# A nanobody against a DUF600 family protein from Salinimonas sediminis

The starting design was a 124-residue nanobody modelled against a DUF600 family protein from Salinimonas sediminis, with its CDR3 lying along a helical stretch near the target's N-terminus. All structures and binding effects described here were computed, and none was measured in a laboratory.

Target sequence: MNTMEKQIEILNKLANIMIESYNYKYHKLVCNFELDLEDESVGQEFYSVYDGRRSNLLLDDPDWIVSDLIFDLQNEMYLHTGGRWNAFTLTILQNGESSTDFKYG

Starting nanobody: QVQLVESGGGLVQAGGSLRLSCAASRRFDSIATMAWFRQAPGKEREFVAKINWYDGSTTYGDSVKGRFTISRDKGKNTVYLQMDSLKPEDTAVYYCAANHVVISSNSERVFAYWGQGTQVTVSS

Predicted starting complex, target first:
Amino acid sequence: MNTMEKQIEILNKLANIMIESYNYKYHKLVCNFELDLEDESVGQEFYSVYDGRRSNLLLDDPDWIVSDLIFDLQNEMYLHTGGRWNAFTLTILQNGESSTDFKYG
Amino acid sequence: QVQLVESGGGLVQAGGSLRLSCAASRRFDSIATMAWFRQAPGKEREFVAKINWYDGSTTYGDSVKGRFTISRDKGKNTVYLQMDSLKPEDTAVYYCAANHVVISSNSERVFAYWGQGTQVTVSS
């Protein structure tokens, strides 16, 4: 499996966790991930937006796989691009389309 | 969780037609992509077709273009695979697959939910 296919697989797993964590109507779901490489930890800010109203949420991640997925994604992108981002936003729209935004500093 | 149940498989003569169905038994309103894959004996699982649940756009594998049609019925939470002009090489177990987001890849590895499969056998 090539690195682009691996990145897509990881993004799908993250998106599925976000959607499975929330059972109500939304116009979009947003999760901000912030990496702390010294602590090997990932901060998570998860929320929904409906009619302009934000609702703060928690990801349903009982097996603690989200942090591993985030670091795996960073490594896959580093191997492909040579860059290491330290923050990442995943947005999912009600129609299932998604977008990503990576922050390098 | 999403559960997928295929139906409509069977035995058919070459040149014939068959229609497969795949119904979700739970939260279908959170599914954005439905797909069909197939696996012939001794072969890897092959992408057949996928459909965007919301806008109805479709993608087909090269080996089935022009012969197979994927469609959906939102009211029944069901996707269909109409298989026309069947050939012996279409013999396989056909699997329904789904994901919560729109998928740009046709790889089996990017689909989160799978049915148990239905056998299609095309006799020459």

Residues are numbered sequentially along each chain, not by an antibody scheme. In CDR3, Arg109 formed a salt bridge with target Glu9, Val110 rested against target Ile8, and Asn99 hydrogen-bonded to target Asn16. Further along, target Glu20 engaged the nanobody's His100, Tyr113 and, from CDR1, Arg27. Beside the helix, Val102 met the target strand at Gly96 and Glu97, while Tyr54 of CDR2 reached target Gln94 and Asn95.

Each mutant was made from, and compared with, the best design so far, called the baseline.

## 1. Asn99→Tyr

Asn99→Tyr, in CDR3, underperformed the starting design in silico. The small amide had hydrogen-bonded to target Asn16, whereas the tyrosine mutant could not be placed reliably on the target. An aromatic ring may be too large for this spot against the helix.

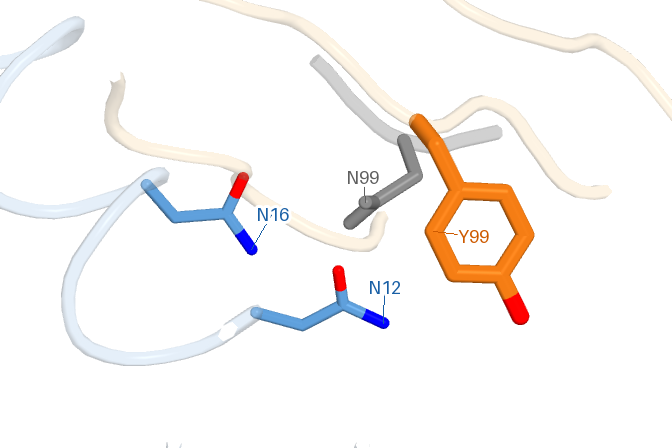
Asn99→Tyr laid onto the earlier pose near target Asn12 and Asn16, with the old side chain gray, the new one orange and target residues blue. Only one of the repeated predictions is pictured each time, with dashes for its possible hydrogen bonds; some don't hold up in repeat predictions, and the text doesn't count them.

## 2. Ser107→Asn + Tyr113→Trp

With Ser107→Asn + Tyr113→Trp, both in CDR3, predicted affinity was lower. Ser107 had only grazed target Glu5, while Tyr113 had hydrogen-bonded to target Glu20. The mutant's pose was uncertain. Tryptophan lacks the tyrosine hydroxyl, which makes it a plausible cause, but the two changes cannot be separated.

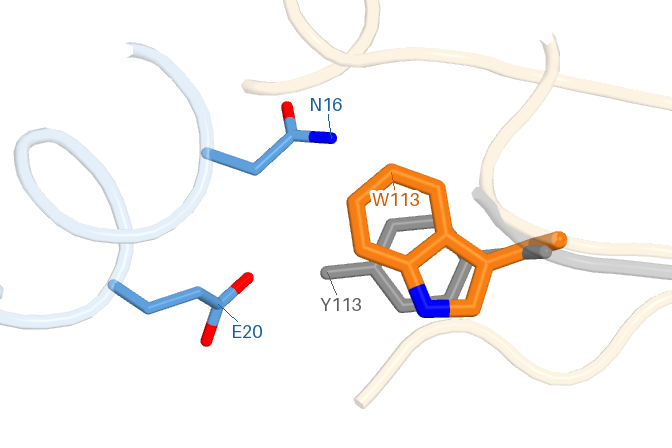
Tyr113→Trp beside target Asn16 and Glu20.

## 3. His100→Lys

His100→Lys lowered the predicted affinity. The histidine had lain against target Asn16, Ile19 and Glu20 and hydrogen-bonded to the glutamate; with lysine, no dependable pose emerged. A positive charge looks attractive beside Glu20, but a flexible chain probably cannot replace a flat ring that both fills the space and presents a donor.

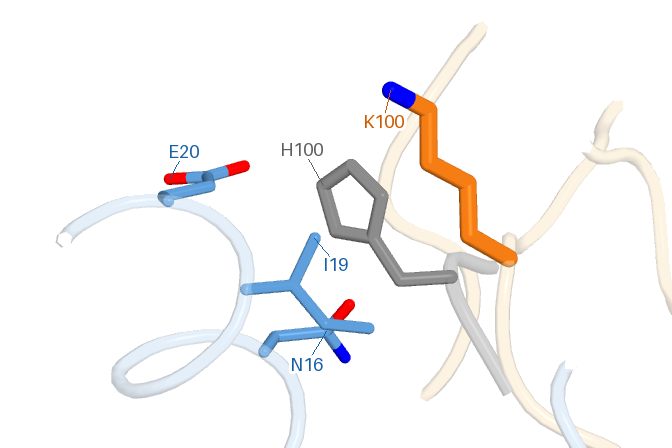
His100→Lys with target Asn16, Ile19 and Glu20.

## 4. Asn99→Trp

The Asn99→Trp mutant underperformed in silico. As with tyrosine, the amide that bonded to target Asn16 was gone and the complex could not be modelled with confidence. Both results suggested that there was little room for a ring here.

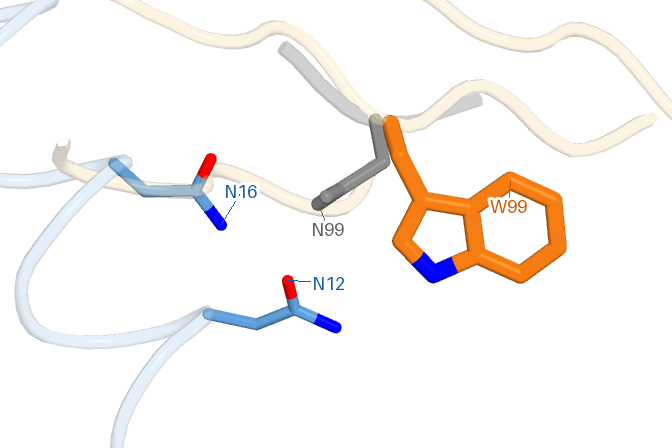
Asn99→Trp laid onto the earlier pose, near target Asn12 and Asn16.

## 5. Arg109→Tyr

Predicted affinity fell with Arg109→Tyr. The arginine had touched target Met1 and paired with target Glu9, and the mutant had no well-defined placement. Tyrosine can donate a hydrogen bond but carries no positive charge, so losing the salt bridge is the likely explanation.

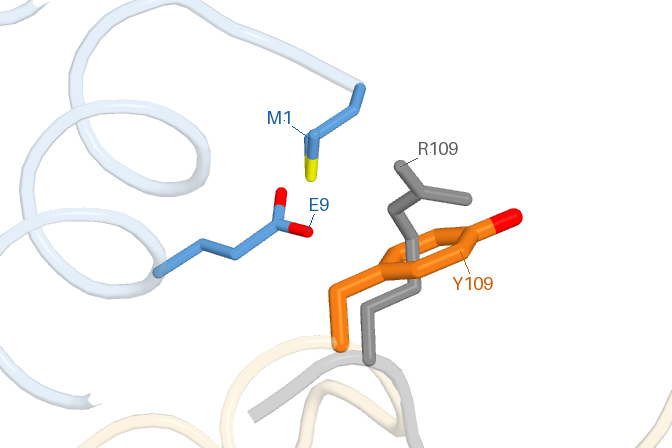
Arg109→Tyr next to target Met1 and Glu9.

## 6. Tyr113→Gln

Tyr113→Gln also underperformed the baseline in silico. Tyrosine had hydrogen-bonded to target Glu20, while the glutamine mutant gave no trustworthy pose. Although glutamine is a donor too, it is shorter and more flexible, and may not deliver its polar group to the same point.

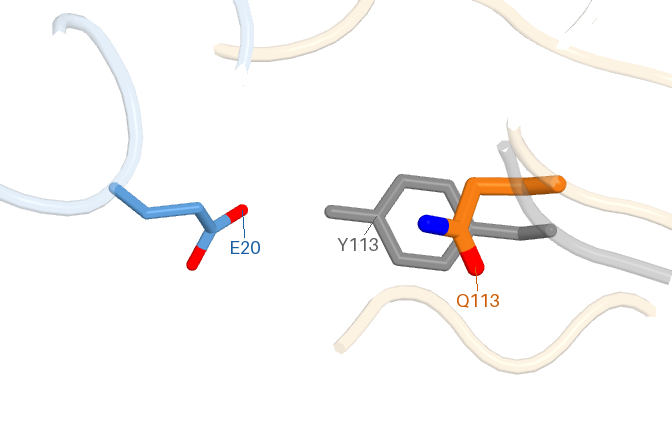
Tyr113→Gln and target Glu20.

## 7. Ala112→Val

For Ala112→Val in CDR3, the predicted affinity was lower. Alanine had made only glancing contact with target Asn16, and the valine mutant's position was unresolved. So faint a contact explains little, though a branched side chain might crowd the helix or disturb the loop. The starting design remained the baseline.

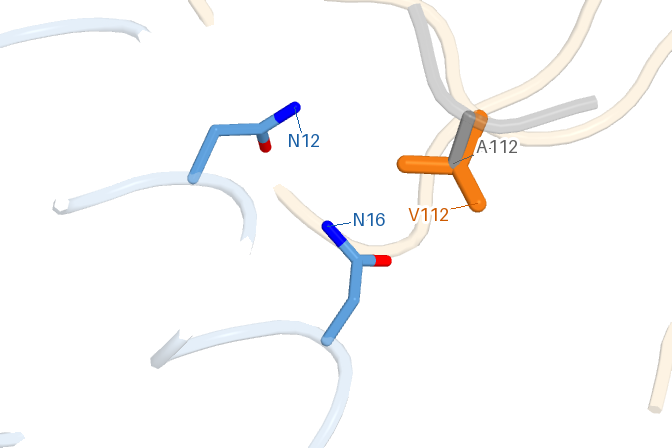
Ala112→Val near target Asn12 and Asn16.

## 8. Val110→Ile

Val110→Ile outperformed the starting design in silico and became the baseline. Valine had contacted target Ile8 and hydrogen-bonded through its backbone to target Asn12. Isoleucine kept both interactions and also reached target Glu9. The extra carbon probably covered more of the helix while preserving valine's branched, nonpolar character.

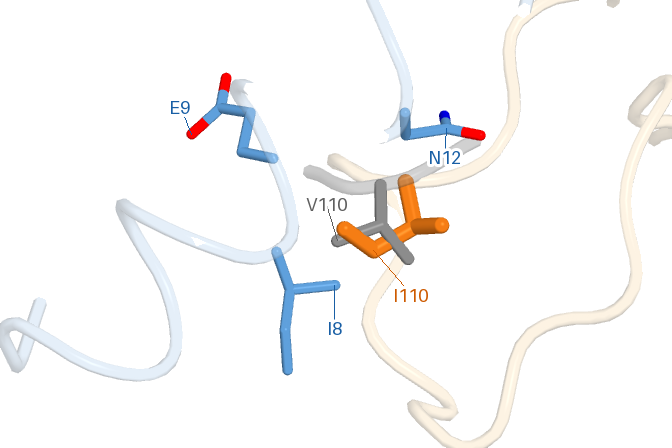
Val110→Ile with target Ile8, Glu9 and Asn12.

## 9. Ile103→Val

Ile103→Val, in CDR3, raised the predicted affinity and was carried forward. Isoleucine had made no consistent contact with the target, and valine merely brushed target Ile8 and Asn12.

The larger differences lay elsewhere. The nanobody's Arg109 now leaned against target Glu9, and Ile110 traded contact with target Ile8 for Asn12. Meanwhile Arg27 lost hydrogen bonds to target Asn23 and the Ile19 backbone. The smaller residue may have let CDR3 settle differently, but this mix of gains and losses does not clearly explain the result.

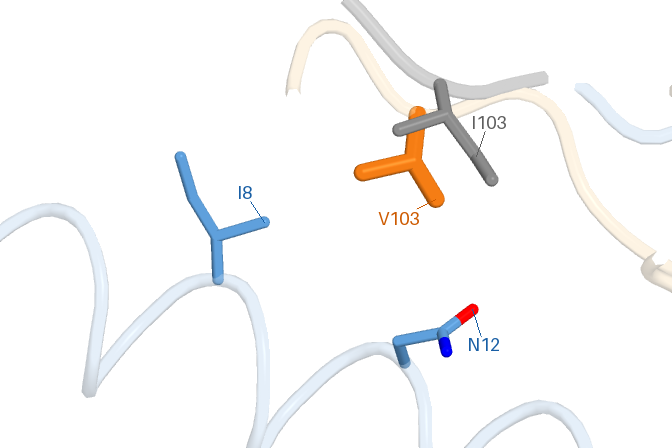
Ile103→Val near target Ile8 and Asn12.

## 10. Tyr113→Phe

With Tyr113→Phe, predicted affinity was much lower. The change removed only the hydroxyl, the group able to hydrogen-bond to target Glu20, and the mutant could no longer be docked with confidence. Taken with the glutamine result, this suggested that the position needs both a donor and a ring to hold it in place.

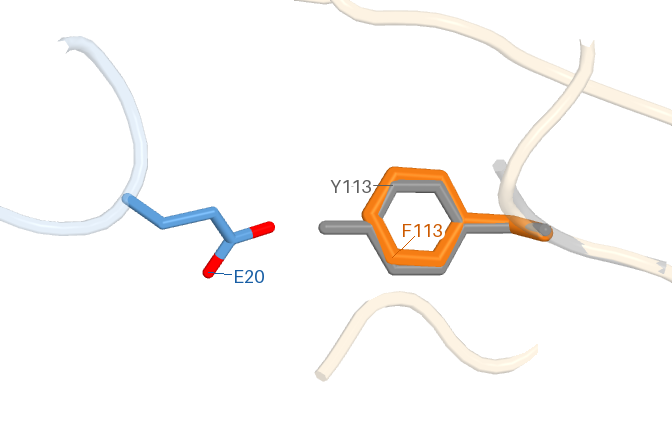
Tyr113→Phe laid onto the earlier pose, beside target Glu20.

## 11. Phe28→Thr + Thr33→Ile

The CDR1 pair Phe28→Thr + Thr33→Ile outperformed the baseline in silico, and both changes were kept. Neither position made lasting contact with the target, before or after. Nearby Arg27, however, gained a salt bridge with target Glu20 and hydrogen bonds to the backbone of target Ile19 and Tyr22, while Ile110 stopped resting against target Asn12. The pair may have reshaped CDR1 to present the arginine better, though neither change can be credited alone.

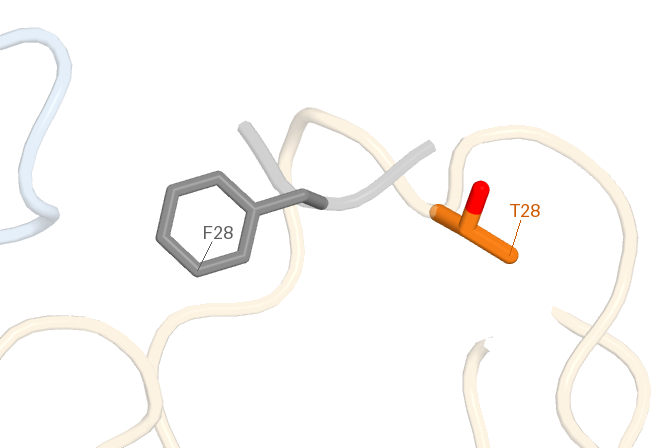
Phe28→Thr with the old binder laid onto the new pose, where no target residue is close enough to be drawn.

## 12. Arg27→Gln + Arg109→Tyr

Arg27→Gln + Arg109→Tyr underperformed by a wide margin in silico. Arg27 had engaged target Ile19, Glu20, Tyr22 and Asn23, whereas glutamine just skimmed Glu20. Tyr109 made no persistent contact in place of the salt bridge to target Glu9.

The nanobody shifted, bringing its Ser30, Ala32 and Asn99 against target Ile19, Gly96 and Asn12, respectively. Asn99 and His100 lost their hydrogen bonds to target Asn16, and His100 left target Ile19. Removing charged anchors at both ends of the site probably let the pose slide.

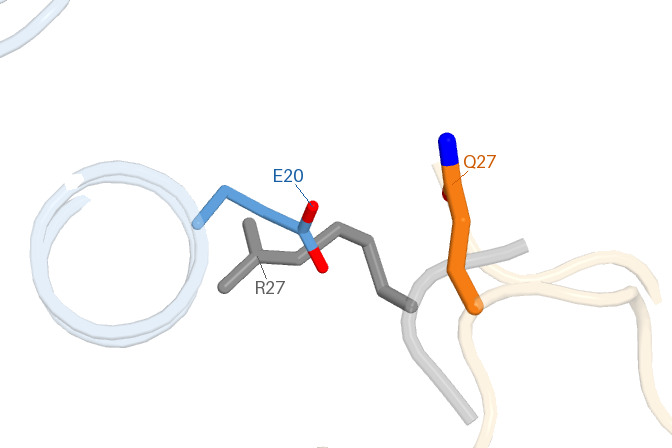
Arg27→Gln near target Glu20, with the old binder laid onto the new pose.

## 13. His100→Leu

Predicted affinity was lower for His100→Leu. Leucine still lay against target Asn16, Ile19 and Glu20 and kept the backbone hydrogen bond to Asn16, but it could not hydrogen-bond to Glu20. The nanobody's Arg27 also stopped resting on target Asn23. Filling the space seemed enough to hold the pose, but not to replace histidine's polar contribution.

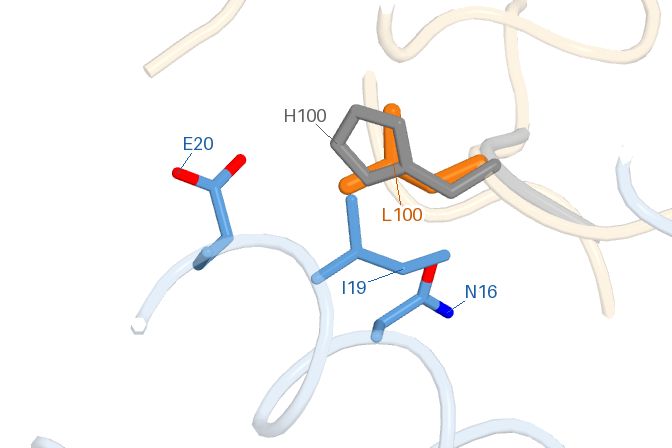
His100→Leu against target Asn16, Ile19 and Glu20.

## 14. Arg27→Ala

Arg27→Ala cut the predicted affinity sharply. The salt bridge to target Glu20 disappeared, along with hydrogen bonds to target Asn23 and the Ile19 and Tyr22 backbone, and alanine made no regular contact. The nanobody's His100 also lost its backbone bond to target Asn16. Made alone, this change pointed to Arg27 as an anchor in its own right.

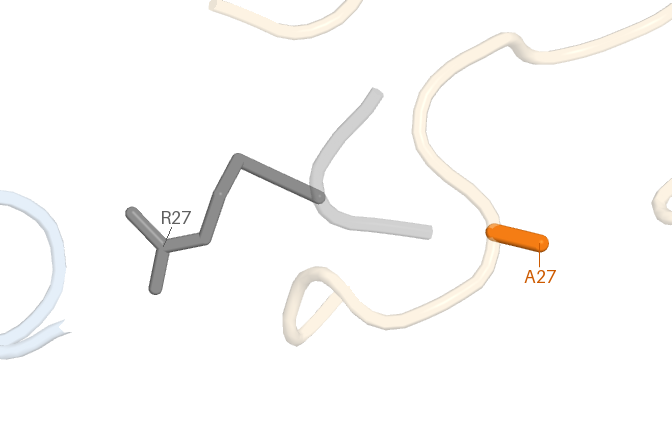
Arg27→Ala with the old binder laid onto the new pose and no target residue near enough to be drawn.

## 15. His100→Asn + Arg109→Phe

The His100→Asn + Arg109→Phe mutant greatly underperformed in silico. His100 had covered target Asn16, Ile19 and Glu20, and Arg109 had paired with target Glu9; without them the modelling found no reliable arrangement. Asparagine offers less surface than histidine, and phenylalanine has no charge. Either or both could have been responsible.

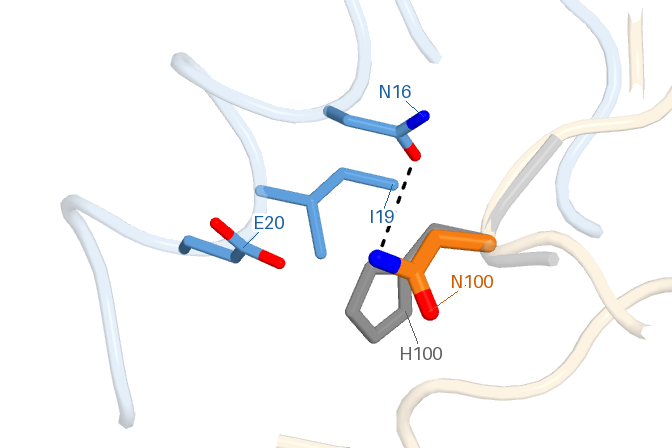
His100→Asn beside target Asn16, Ile19 and Glu20.

## 16. Val102→Phe

After Val102→Phe, predicted affinity was far lower. The backbone-to-backbone hydrogen bond with target Gly96 survived, but valine's snug contact with Gly96 and Glu97 did not. His100 also lost its backbone bond to target Asn16. The ring was probably too bulky to lie against the strand without displacing the neighbouring part of CDR3.

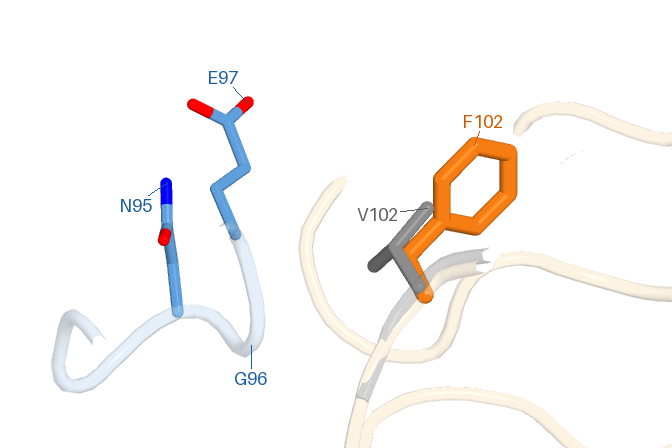
Val102→Phe near target Asn95, Gly96 and Glu97.

## 17. Ile110→Thr

Ile110→Thr markedly underperformed the baseline in silico. Both residues made the same backbone hydrogen bond to target Asn12, but the adjacent Arg109 lost its salt bridge with target Glu9. With isoleucine preferred to valine and threonine faring poorly, nonpolar bulk here may help to hold the loop and its arginine in position.

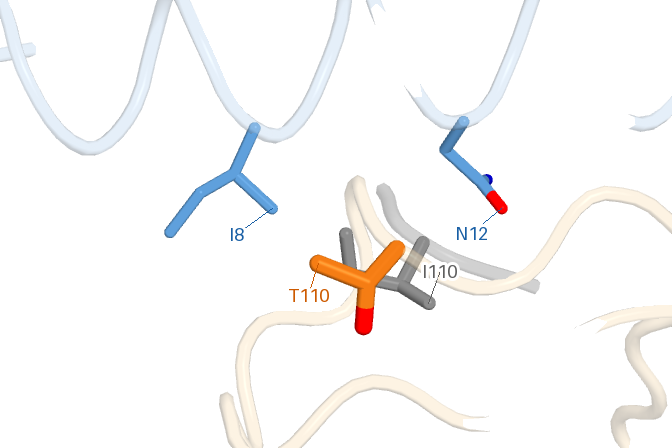
Ile110→Thr with target Ile8 and Asn12.

## 18. Arg27→Phe

A large drop in predicted affinity followed Arg27→Phe. The ring only brushed target Glu20 and Asn23, replacing neither arginine's salt bridge nor its hydrogen bonds. Since a large side chain failed as alanine had, the site probably calls for charge and hydrogen-bond donors more than for size.

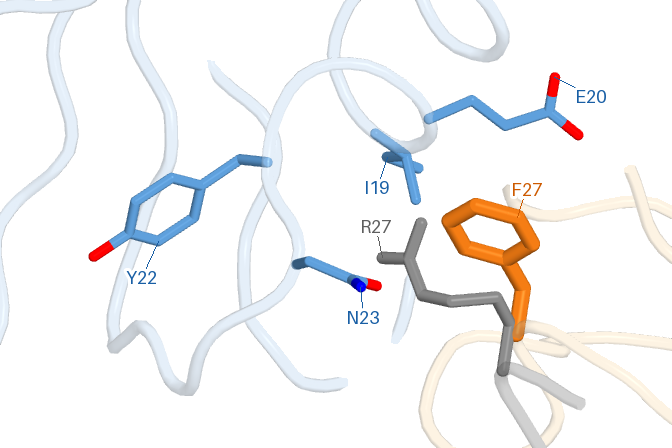
Arg27→Phe near target Ile19, Glu20, Tyr22 and Asn23.

## 19. Asn99→Leu + Val101→Leu

Asn99→Leu + Val101→Leu gave a much lower predicted affinity. In the baseline, Asn99 hydrogen-bonded to target Asn12 and Asn16, and Val101 sat against target Ala15. The mutant had no credible pose. Leucine at 99 cannot make those bonds, and leucine at 101 may crowd the helix, but their effects were not separated.

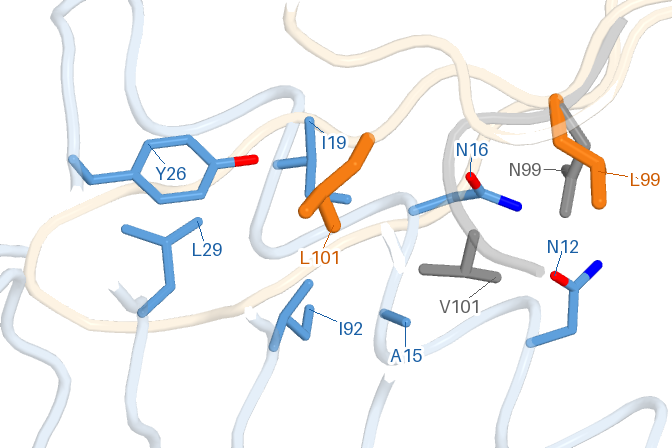
Asn99→Leu + Val101→Leu laid onto the earlier pose, with target Asn12, Ala15, Asn16, Ile19, Tyr26, Leu29 and Ile92.

## The final design and what the target favors

The best design was mutant 11, carrying Phe28→Thr + Thr33→Ile + Ile103→Val + Val110→Ile. It far outperformed the starting design in silico, although its modelled interface was only moderately confident.

Final nanobody: QVQLVESGGGLVQAGGSLRLSCAASRRTDSIAIMAWFRQAPGKEREFVAKINWYDGSTTYGDSVKGRFTISRDKGKNTVYLQMDSLKPEDTAVYYCAANHVVVSSNSERIFAYWGQGTQVTVSS

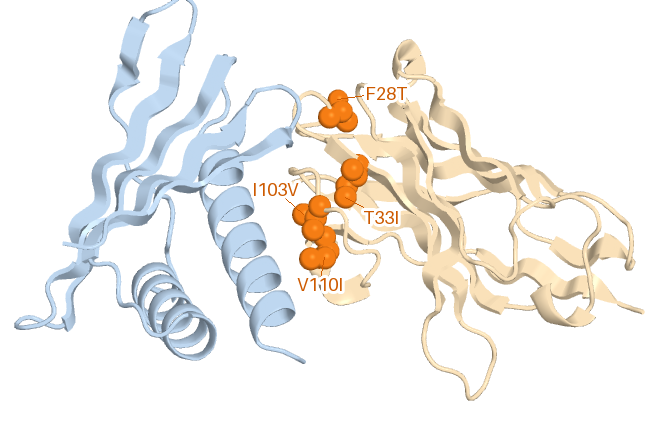
The final complex, with the target pale blue, the binder pale orange and side chains that differ from the start as orange spheres.

The predictions favored a binder that satisfies the polar face of the target's helix. Target Glu20 was the hub, served by the nanobody's Arg27, the ring of His100 and the hydroxyl of Tyr113. Toward the other end, the models preferred arginine at 109 for target Glu9, with a branched, nonpolar isoleucine at 110. Between them, the small amide of Asn99 suited target Asn12 and Asn16, while compact valines at 101 and 102 fitted target Ala15 and the strand at Gly96.

The predictions argued against removing either arginine's charge, stripping donors from around Glu20, adding bulk at 99, 102 or 112, or putting a small polar residue at 110. The computed gains came from conservative CDR3 changes and a CDR1 pair outside the contact surface, all of which left the polar anchor residues in place.